Refining a nanobody against an Acetobacter CobE/GbiG protein

The target is the CobE/GbiG C-terminal domain-containing protein from Acetobacter estunensis.

Target sequence: MVRGEGDGRMIVAGIGCRPGISADNVVELVAQMQQQAGVSANVLAIPAFRQEEPGLAEAAERLSLPVRVLDLEILRSRQGECVSVSDAARKAHGLASVAEACALAGAGKGSILLAPREKGRDVTCALAKRLVRTGDES

Starting nanobody: QVQLVETGGGLVQAGGSLRLSCATSGFTSNIYSVGWYRQAPGKERELVASIIRETEILYADSVKGRFTISRDNAKNTISLEMNSLKPDDTAVYYCNIIVRGGDGKQNWGQGTQVTVSS

Predicted complex (target, then binder):
């Protein structure tokens, strides 16, 4: 039995964004999402194809969140659980929603969406929560 | 198009009970989650209770054992049964629904005021 570290209180903010994203835009949207959902994220999850964006690194530092980088194949494995559909993300990456896939994959197997994708300026964000219970390996 | 209408709020003495209802329309079978949130004056909105993917029920620690969320699919209603109310439960209560396959927006009602006097 693999025990998930980070327990069932792990909340992941998943991010999709355009190239050249401003850290201000990311911070603003994550803060808004946290306020609306009444939770604080523990991890900022980003797609590997955006891992070199300075704006994401700066945003994570300002939010005091560790970054989890997720490979495209892992993101694709979670697309069936997304509740949003983006034609742009589907055409570019084969994903229903980059932000939701990042949040779910970053939170691990058995995770659920707490907040679906919301759009900010050049950025999207979703929140997911890890469910850590007996039998949580699925 | 989604419409959510909350009812059942009001003034109640501590120790009392209220049942909130949320009438939903514009949906069929594509609901991802339903829930109740609340916001007290000067505080952030917080999750009270939710039902996610039909089977995963979450409660805030502060209401566990006192509040019960339920959903009646035949009547398209979401309910929050609130027992053993405390002054700290005073807030505006909002119904929330997340629908699959849309643009991902959360759907919120207008809110209903619950006031618990000591």
């Amino acid at each position: 039995m693999v025990r998930g570290e980070g327990d069932g209180r792990m909340i992941v903010a998943g991010i999709g964004c355009r190239p050249g994203i401003s850290a201000d835009n990311v911070v603003e949207l994550v803060a808004q999402m946290q306020q609306q959902a009444g939770v604080s994220a523990n991890v900022l999850a980003i797609p590997a194809f955006r891992q070199e964006e300075p704006g994401l690194a700066e945003a994570a530092e300002r939010l005091s969140l560790p970054v989890r980088v997720l490979d495209l194949e892992i993101l694709r494995s979670r697309q069936g659980e997304c509740v949003s559909v983006s034609d742009a993300a589907r055409k570019a990456h084969g994903l229903a929603s980059v932000a939701e896939a990042c949040a779910l994959a970053g939170a691990g197997k058995g995770s659920i969406l707490l907040a679906p994708r919301e759009k900010g300026r050049d950025v999207t964000c979703a929140l997911a929560k890890r469910l850590v219970r007996t039998g949580d390996e699925s | 198009q989604v419409q959510l209408v909350e009812t059942g709020g009001g003034l109640v003495q501590a120790g009392g009970s209220l049942r909130l209802s949320c009438a939903t329309s514009g949906f069929t079978s594509n609901i991802y989650s339903v829930g109740w949130y609340r916001q007290a004056p000067g505080k952030e909105r917080e999750l009270v209770a939710s039902i996610i993917r039909e089977t995963e029920i979450l409660y805030a620690d502060s209401v566990k054992g006192r509040f019960t969320i339920s959903r009646d699919n035949a009547k398209n209603t979401i309910s929050l049964e609130m027992n053993s109310l405390k002054p700290d439960d005073t807030a505006v209560y909002y119904c929330n629904i997340i629908v699959r396959g849309g643009d991902g927006k959360q759907n919120w009602g207008q809110g209903t005021q619950v006031t618990v006097s000591s």

All structures and binding changes here are computed predictions, not measurements.

What does I52->L + I98->Y do to the starting nanobody? Predicted affinity increases, making this mutant the baseline. In CDR2, L52 rests on target I112 as isoleucine did. In CDR3, Y98 keeps the packing on target V83 and P116 and adds a hydrogen bond to the R117 backbone, impossible for isoleucine's side chain. That may explain the gain, though the binder also shifts, bringing its L47 against target Q36 and A37.

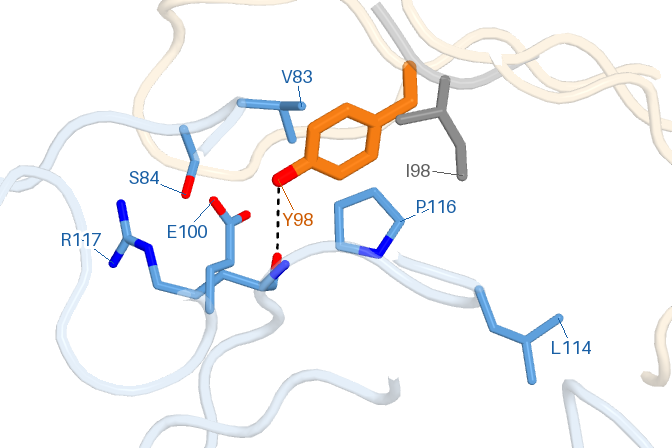
I98->Y, with the old side chain gray, the new one orange and target residues, including V83, P116 and R117, blue. The close-ups each come from a single predicted structure, whose polar contacts are dashed; the description keeps to bonds found in a majority of the models.

How does V99->P + G104->A fare? It increases predicted affinity and is carried forward. Position 99 trades a glancing contact with target V83 for one with P116, while 104 loses its light touch on target S84 and R117. Both replacements may stiffen CDR3. In the shifted pose, binder L47 moves to target G38 and V39, and binder L58 meets target K129.

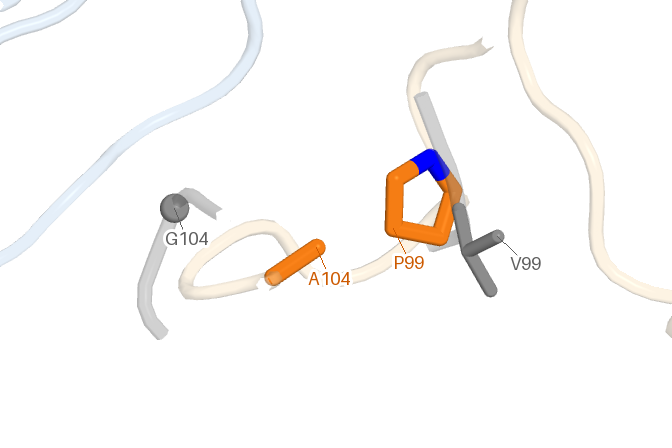
V99->P + G104->A, with the old binder overlaid on the new pose and no target residue nearby.

What about P99->R + G102->D? Predicted affinity decreases sharply, and the binder cannot be placed reliably. P99 only grazed target P116, and G102 target S84, P116 and R117, so loop shape may matter more than lost contacts.

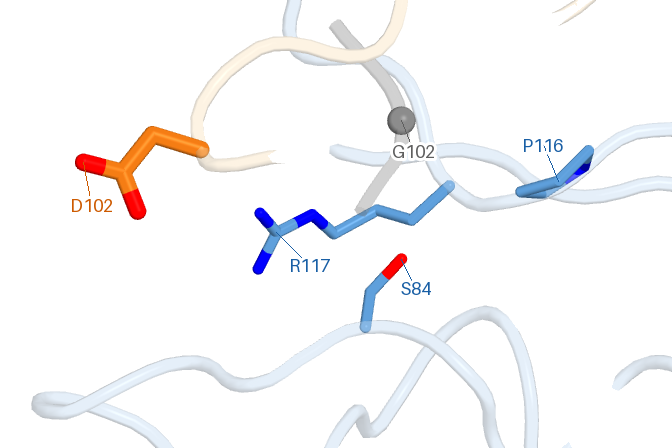
G102->D on the baseline pose, near target S84, P116 and R117.

Does R100->W + G102->Q help? No, predicted affinity decreases greatly, leaving the pose uncertain. R100 merely brushed target V83, and G102 was also loosely engaged, so the contacts offer little explanation.

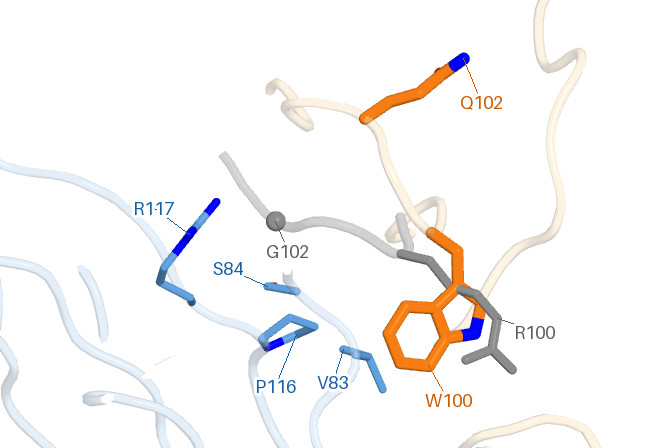
R100->W + G102->Q on the baseline pose, beside target V83, S84, P116 and R117.

What follows from P99->W + G101->L? A large decrease in predicted affinity, with no dependable pose. The G101 backbone was hydrogen-bonded to target S84. Leucine may crowd that approach, or losing proline may loosen the loop.

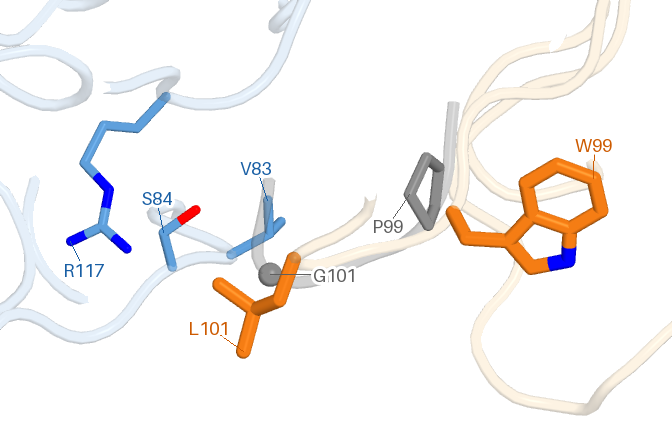
P99->W + G101->L on the baseline pose, near target V83, S84 and R117.

And E56->W + G101->E? Predicted affinity decreases steeply, and the placement is unresolved. E56 lay against target I112 and L131, where tryptophan seems plausible, but replacing G101 may disturb its bond to target S84.

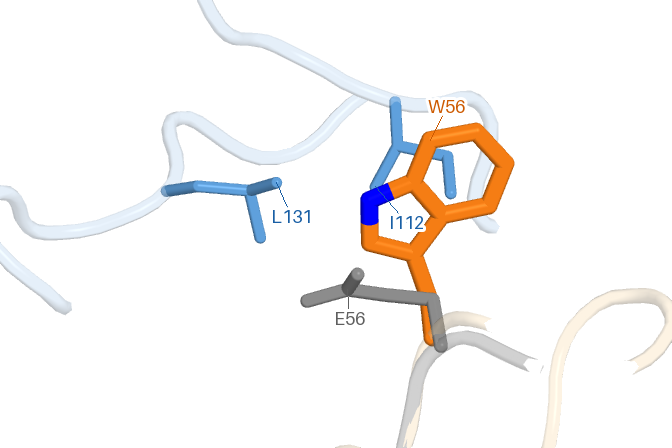
E56->W on the baseline pose, beside target I112 and L131.

What happens with L58->F + D103->I? Predicted affinity decreases greatly, without a trustworthy pose. L58 touched target K129, while D103 made a backbone hydrogen bond and a salt bridge with target R117 and leaned on K119. Uncharged isoleucine cannot keep that bridge, a possible cause.

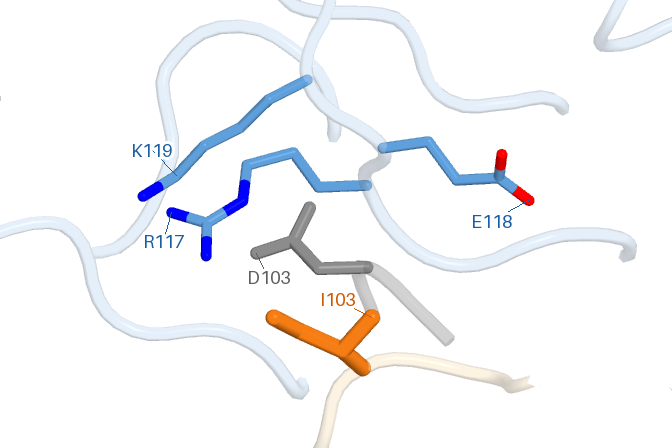
D103->I on the baseline pose, near target R117, E118 and K119.

Is R100->V + Q106->Y an improvement? No, it brings a large decrease in predicted affinity. V100 skims target V83 as arginine did. Position 106 swaps a faint contact with target Q36 for a hydrogen bond to the L114 backbone. Binder L47 and L58 lose their hold on target G38, V39 and K129, perhaps outweighing the new bonding.

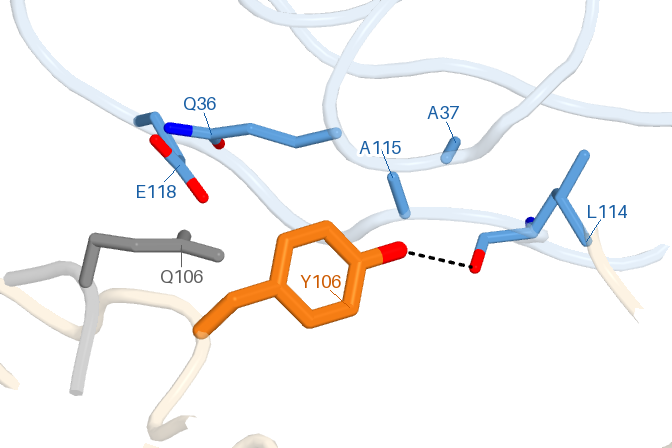
Q106->Y near target Q36, L114 and E118, with the old binder overlaid on the new pose.

Where does L52->H + D103->N lead? Predicted affinity decreases sharply, and no clear pose emerges. L52 sat on target I112 and L114, a greasy patch that may suit polar histidine poorly. Asparagine keeps aspartate's shape but lacks the charge that paired with target R117.

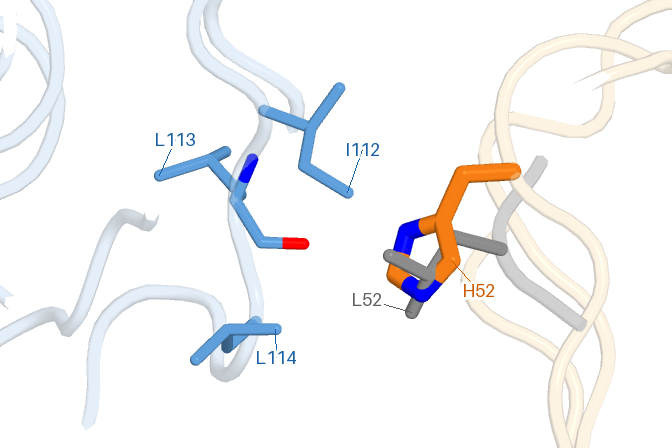
L52->H beside target I112, L113 and L114.

How about D103->S + Q106->S? Predicted affinity decreases greatly. In a shifted pose, S106 gains a hydrogen bond to target E118, but S103 lets go of target R117 and K119. This fits a role for aspartate in this baseline, though no mutant isolates it.

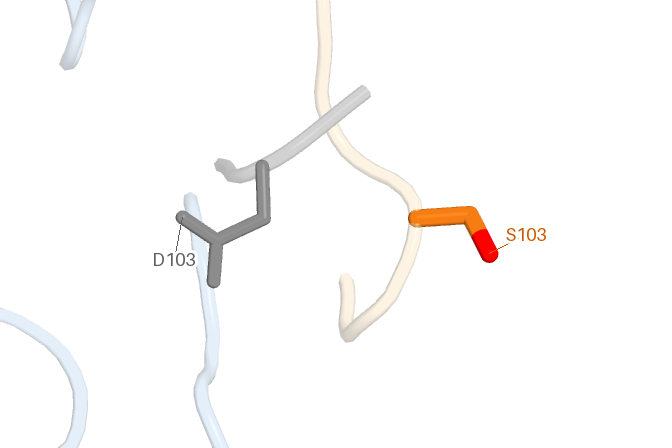
D103->S, with the old binder overlaid on the new pose and no target residue nearby.

What does R100->N + G102->E bring? A steep decrease in predicted affinity and an uncertain pose. Glutamate near target R117 might look attractive, but proximity does not guarantee a salt bridge. The faint original contacts leave the loss unexplained.

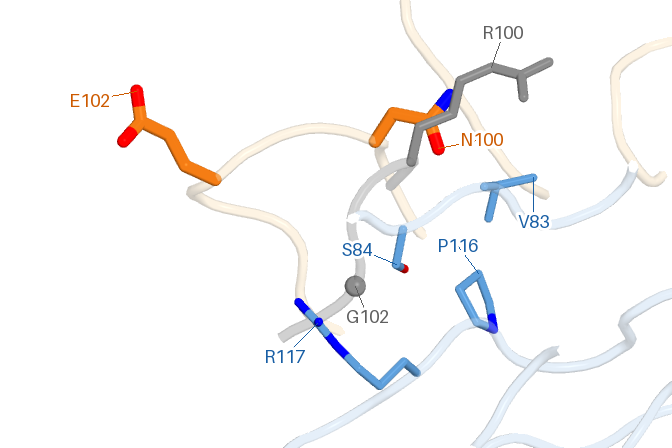
R100->N + G102->E on the baseline pose, near target V83, S84, P116 and R117.

Does L52->W + Y98->V suit the target? Predicted affinity decreases sharply, with no reliable placement. In the baseline, Y98 hydrogen-bonds to the backbone of target A37 and packs against A37, A115 and P116. Valine lacks that reach and hydroxyl, while tryptophan may crowd target I112 and L114.

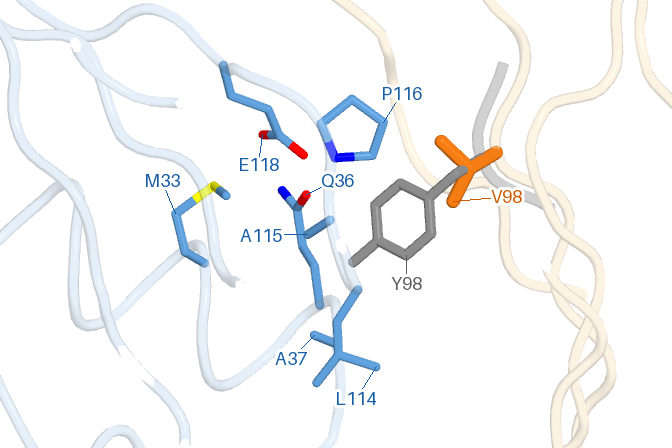
Y98->V on the baseline pose, near target A37, A115 and P116.

What comes of G102->Y + Q106->H? Predicted affinity increases, and this mutant becomes the baseline. Where glycine made only passing contact, Y102 lies on target V85 and hydrogen-bonds to D87 and R90. H106 leaves target Q36 to pack against and hydrogen-bond with E118. Both rings combine a packing surface with polar groups, so either could contribute. The pose shifts too, setting framework Y37, E44 and L47 against target Q35 and Q36.

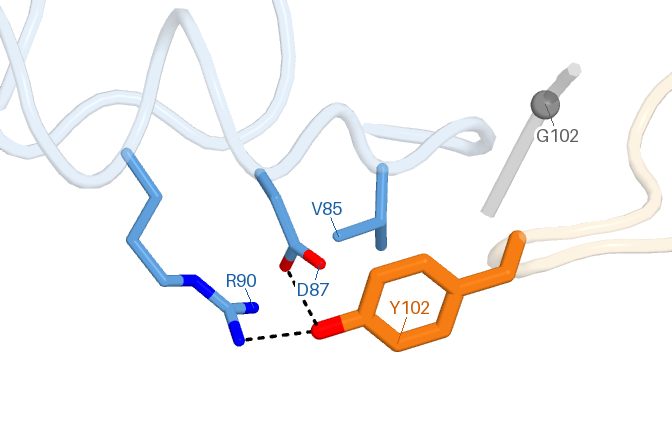
G102->Y near target V85, D87 and R90, with the old binder overlaid on the new pose.

How does R53->S + Y102->Q compare? Predicted affinity decreases greatly, and the pose becomes doubtful. Serine is probably too short to replace R53 against target I112. Glutamine can hydrogen-bond but has no ring to lay on target V85.

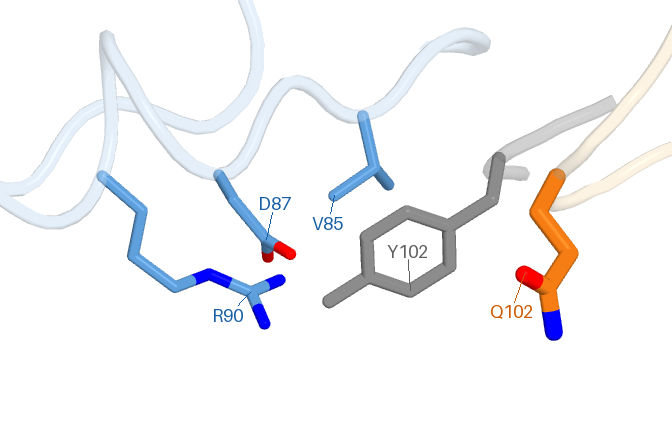
Y102->Q on the baseline pose, beside target V85, D87 and R90.

What if Y98->I + Y102->G restores the starting residues at these positions? Predicted affinity decreases steeply, with no settled pose. The hydroxyls that reached target R117, D87 and R90 are gone, suggesting that at least one tyrosine matters.

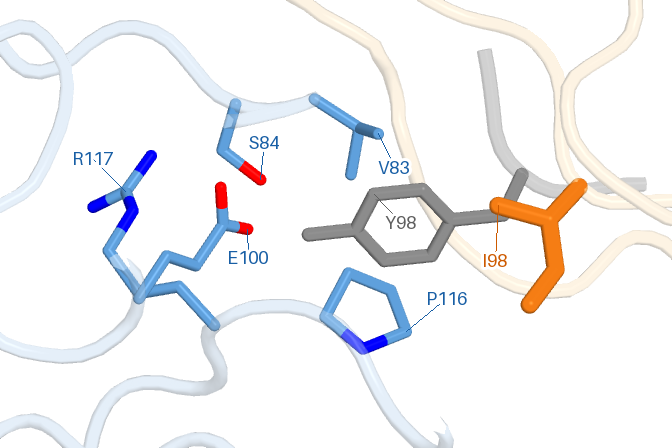
Y98->I near target V83, P116 and R117.

What about R100->F + H106->I? The decrease in predicted affinity is large, and the placement unclear. Phenylalanine could in principle replace the packing of R100 on target V83, but isoleucine's side chain cannot hydrogen-bond to target E118.

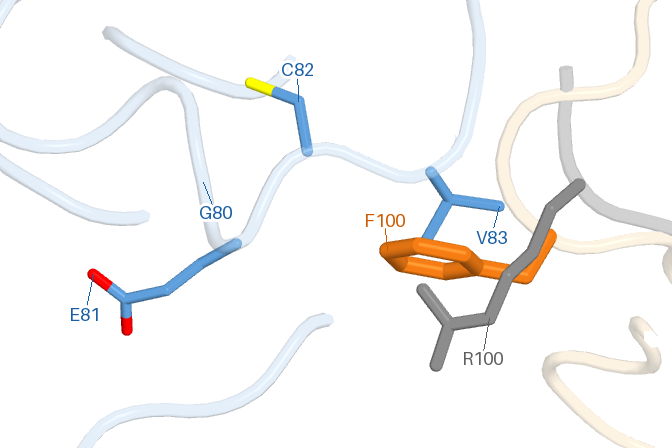
R100->F on the baseline pose, near target E81, C82 and V83.

Does Y32->W + G101->D help? No, predicted affinity decreases sharply, and the pose is unreliable. In CDR1, Y32 nestled against target V83, L113 and P116 and bonded to the L113 backbone, while G101 paired backbones with target V83 and V85. Larger residues may spoil either fit.

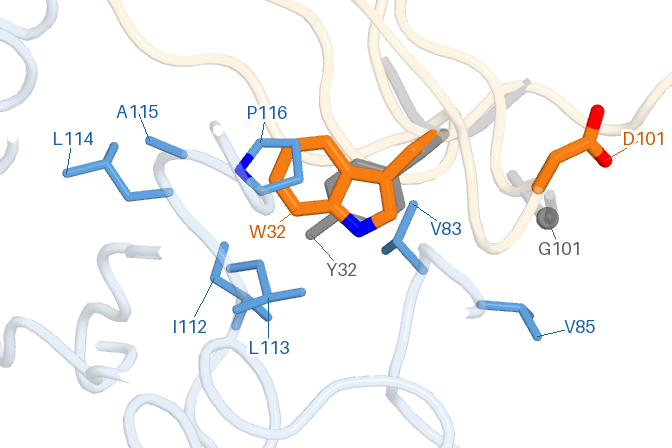
Y32->W + G101->D on the baseline pose, near target V83, V85, L113 and P116.

And E56->Y + G101->A? Predicted affinity decreases greatly. Y56 keeps the contact with target I112 and adds L131, but the pose shifts and A101 loses the backbone bonds to target V83 and V85. Even a methyl group may be too much there.

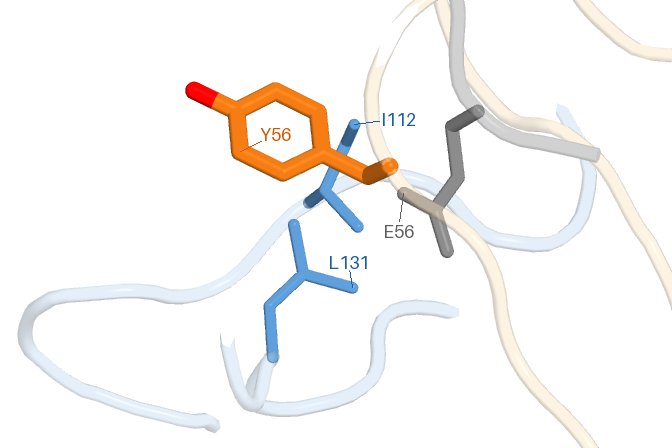
E56->Y beside target I112 and L131.

The best design carries I52->L + I98->Y + V99->P + G102->Y + G104->A + Q106->H, with a large increase in predicted affinity over the start.

Final nanobody: QVQLVETGGGLVQAGGSLRLSCATSGFTSNIYSVGWYRQAPGKERELVASILRETEILYADSVKGRFTISRDNAKNTISLEMNSLKPDDTAVYYCNIYPRGYDAKHNWGQGTQVTVSS

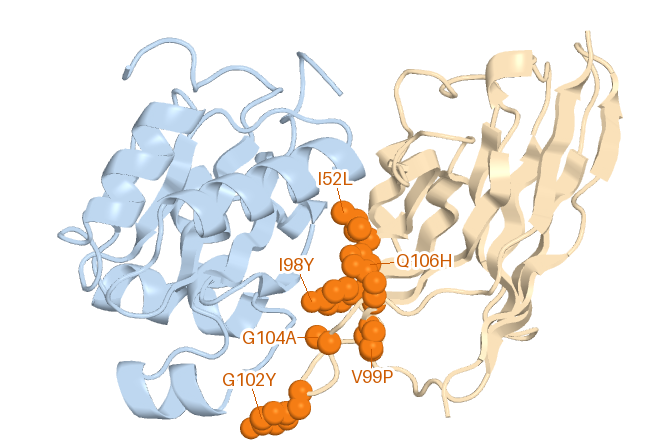
The final complex, with the target pale blue, the binder pale orange and the changed side chains as orange spheres.

The predictions favor a binder with Y32 and Y98 packed against target V83 and P116 and hydrogen-bonded to nearby backbone. They favor glycine at 101 for backbone pairing with target V83 and V85, and polar rings beyond it: Y102 for target V85, D87 and R90, and H106 for target E118. R100 covers target V83, while P99 and A104 may shape the loop. Binder R53, E56 and L58 offer their carbon chains to target I112 and L114, and the framework meets target Q35 and Q36.

Because replacements came in pairs, individual blame is inferred. Still, the predictions disfavor side chains at 101, acidic residues or glutamine at 102, small aliphatic residues at 98, histidine or tryptophan at 52, and giving up P99, R100 or, at least in the earlier pose, D103.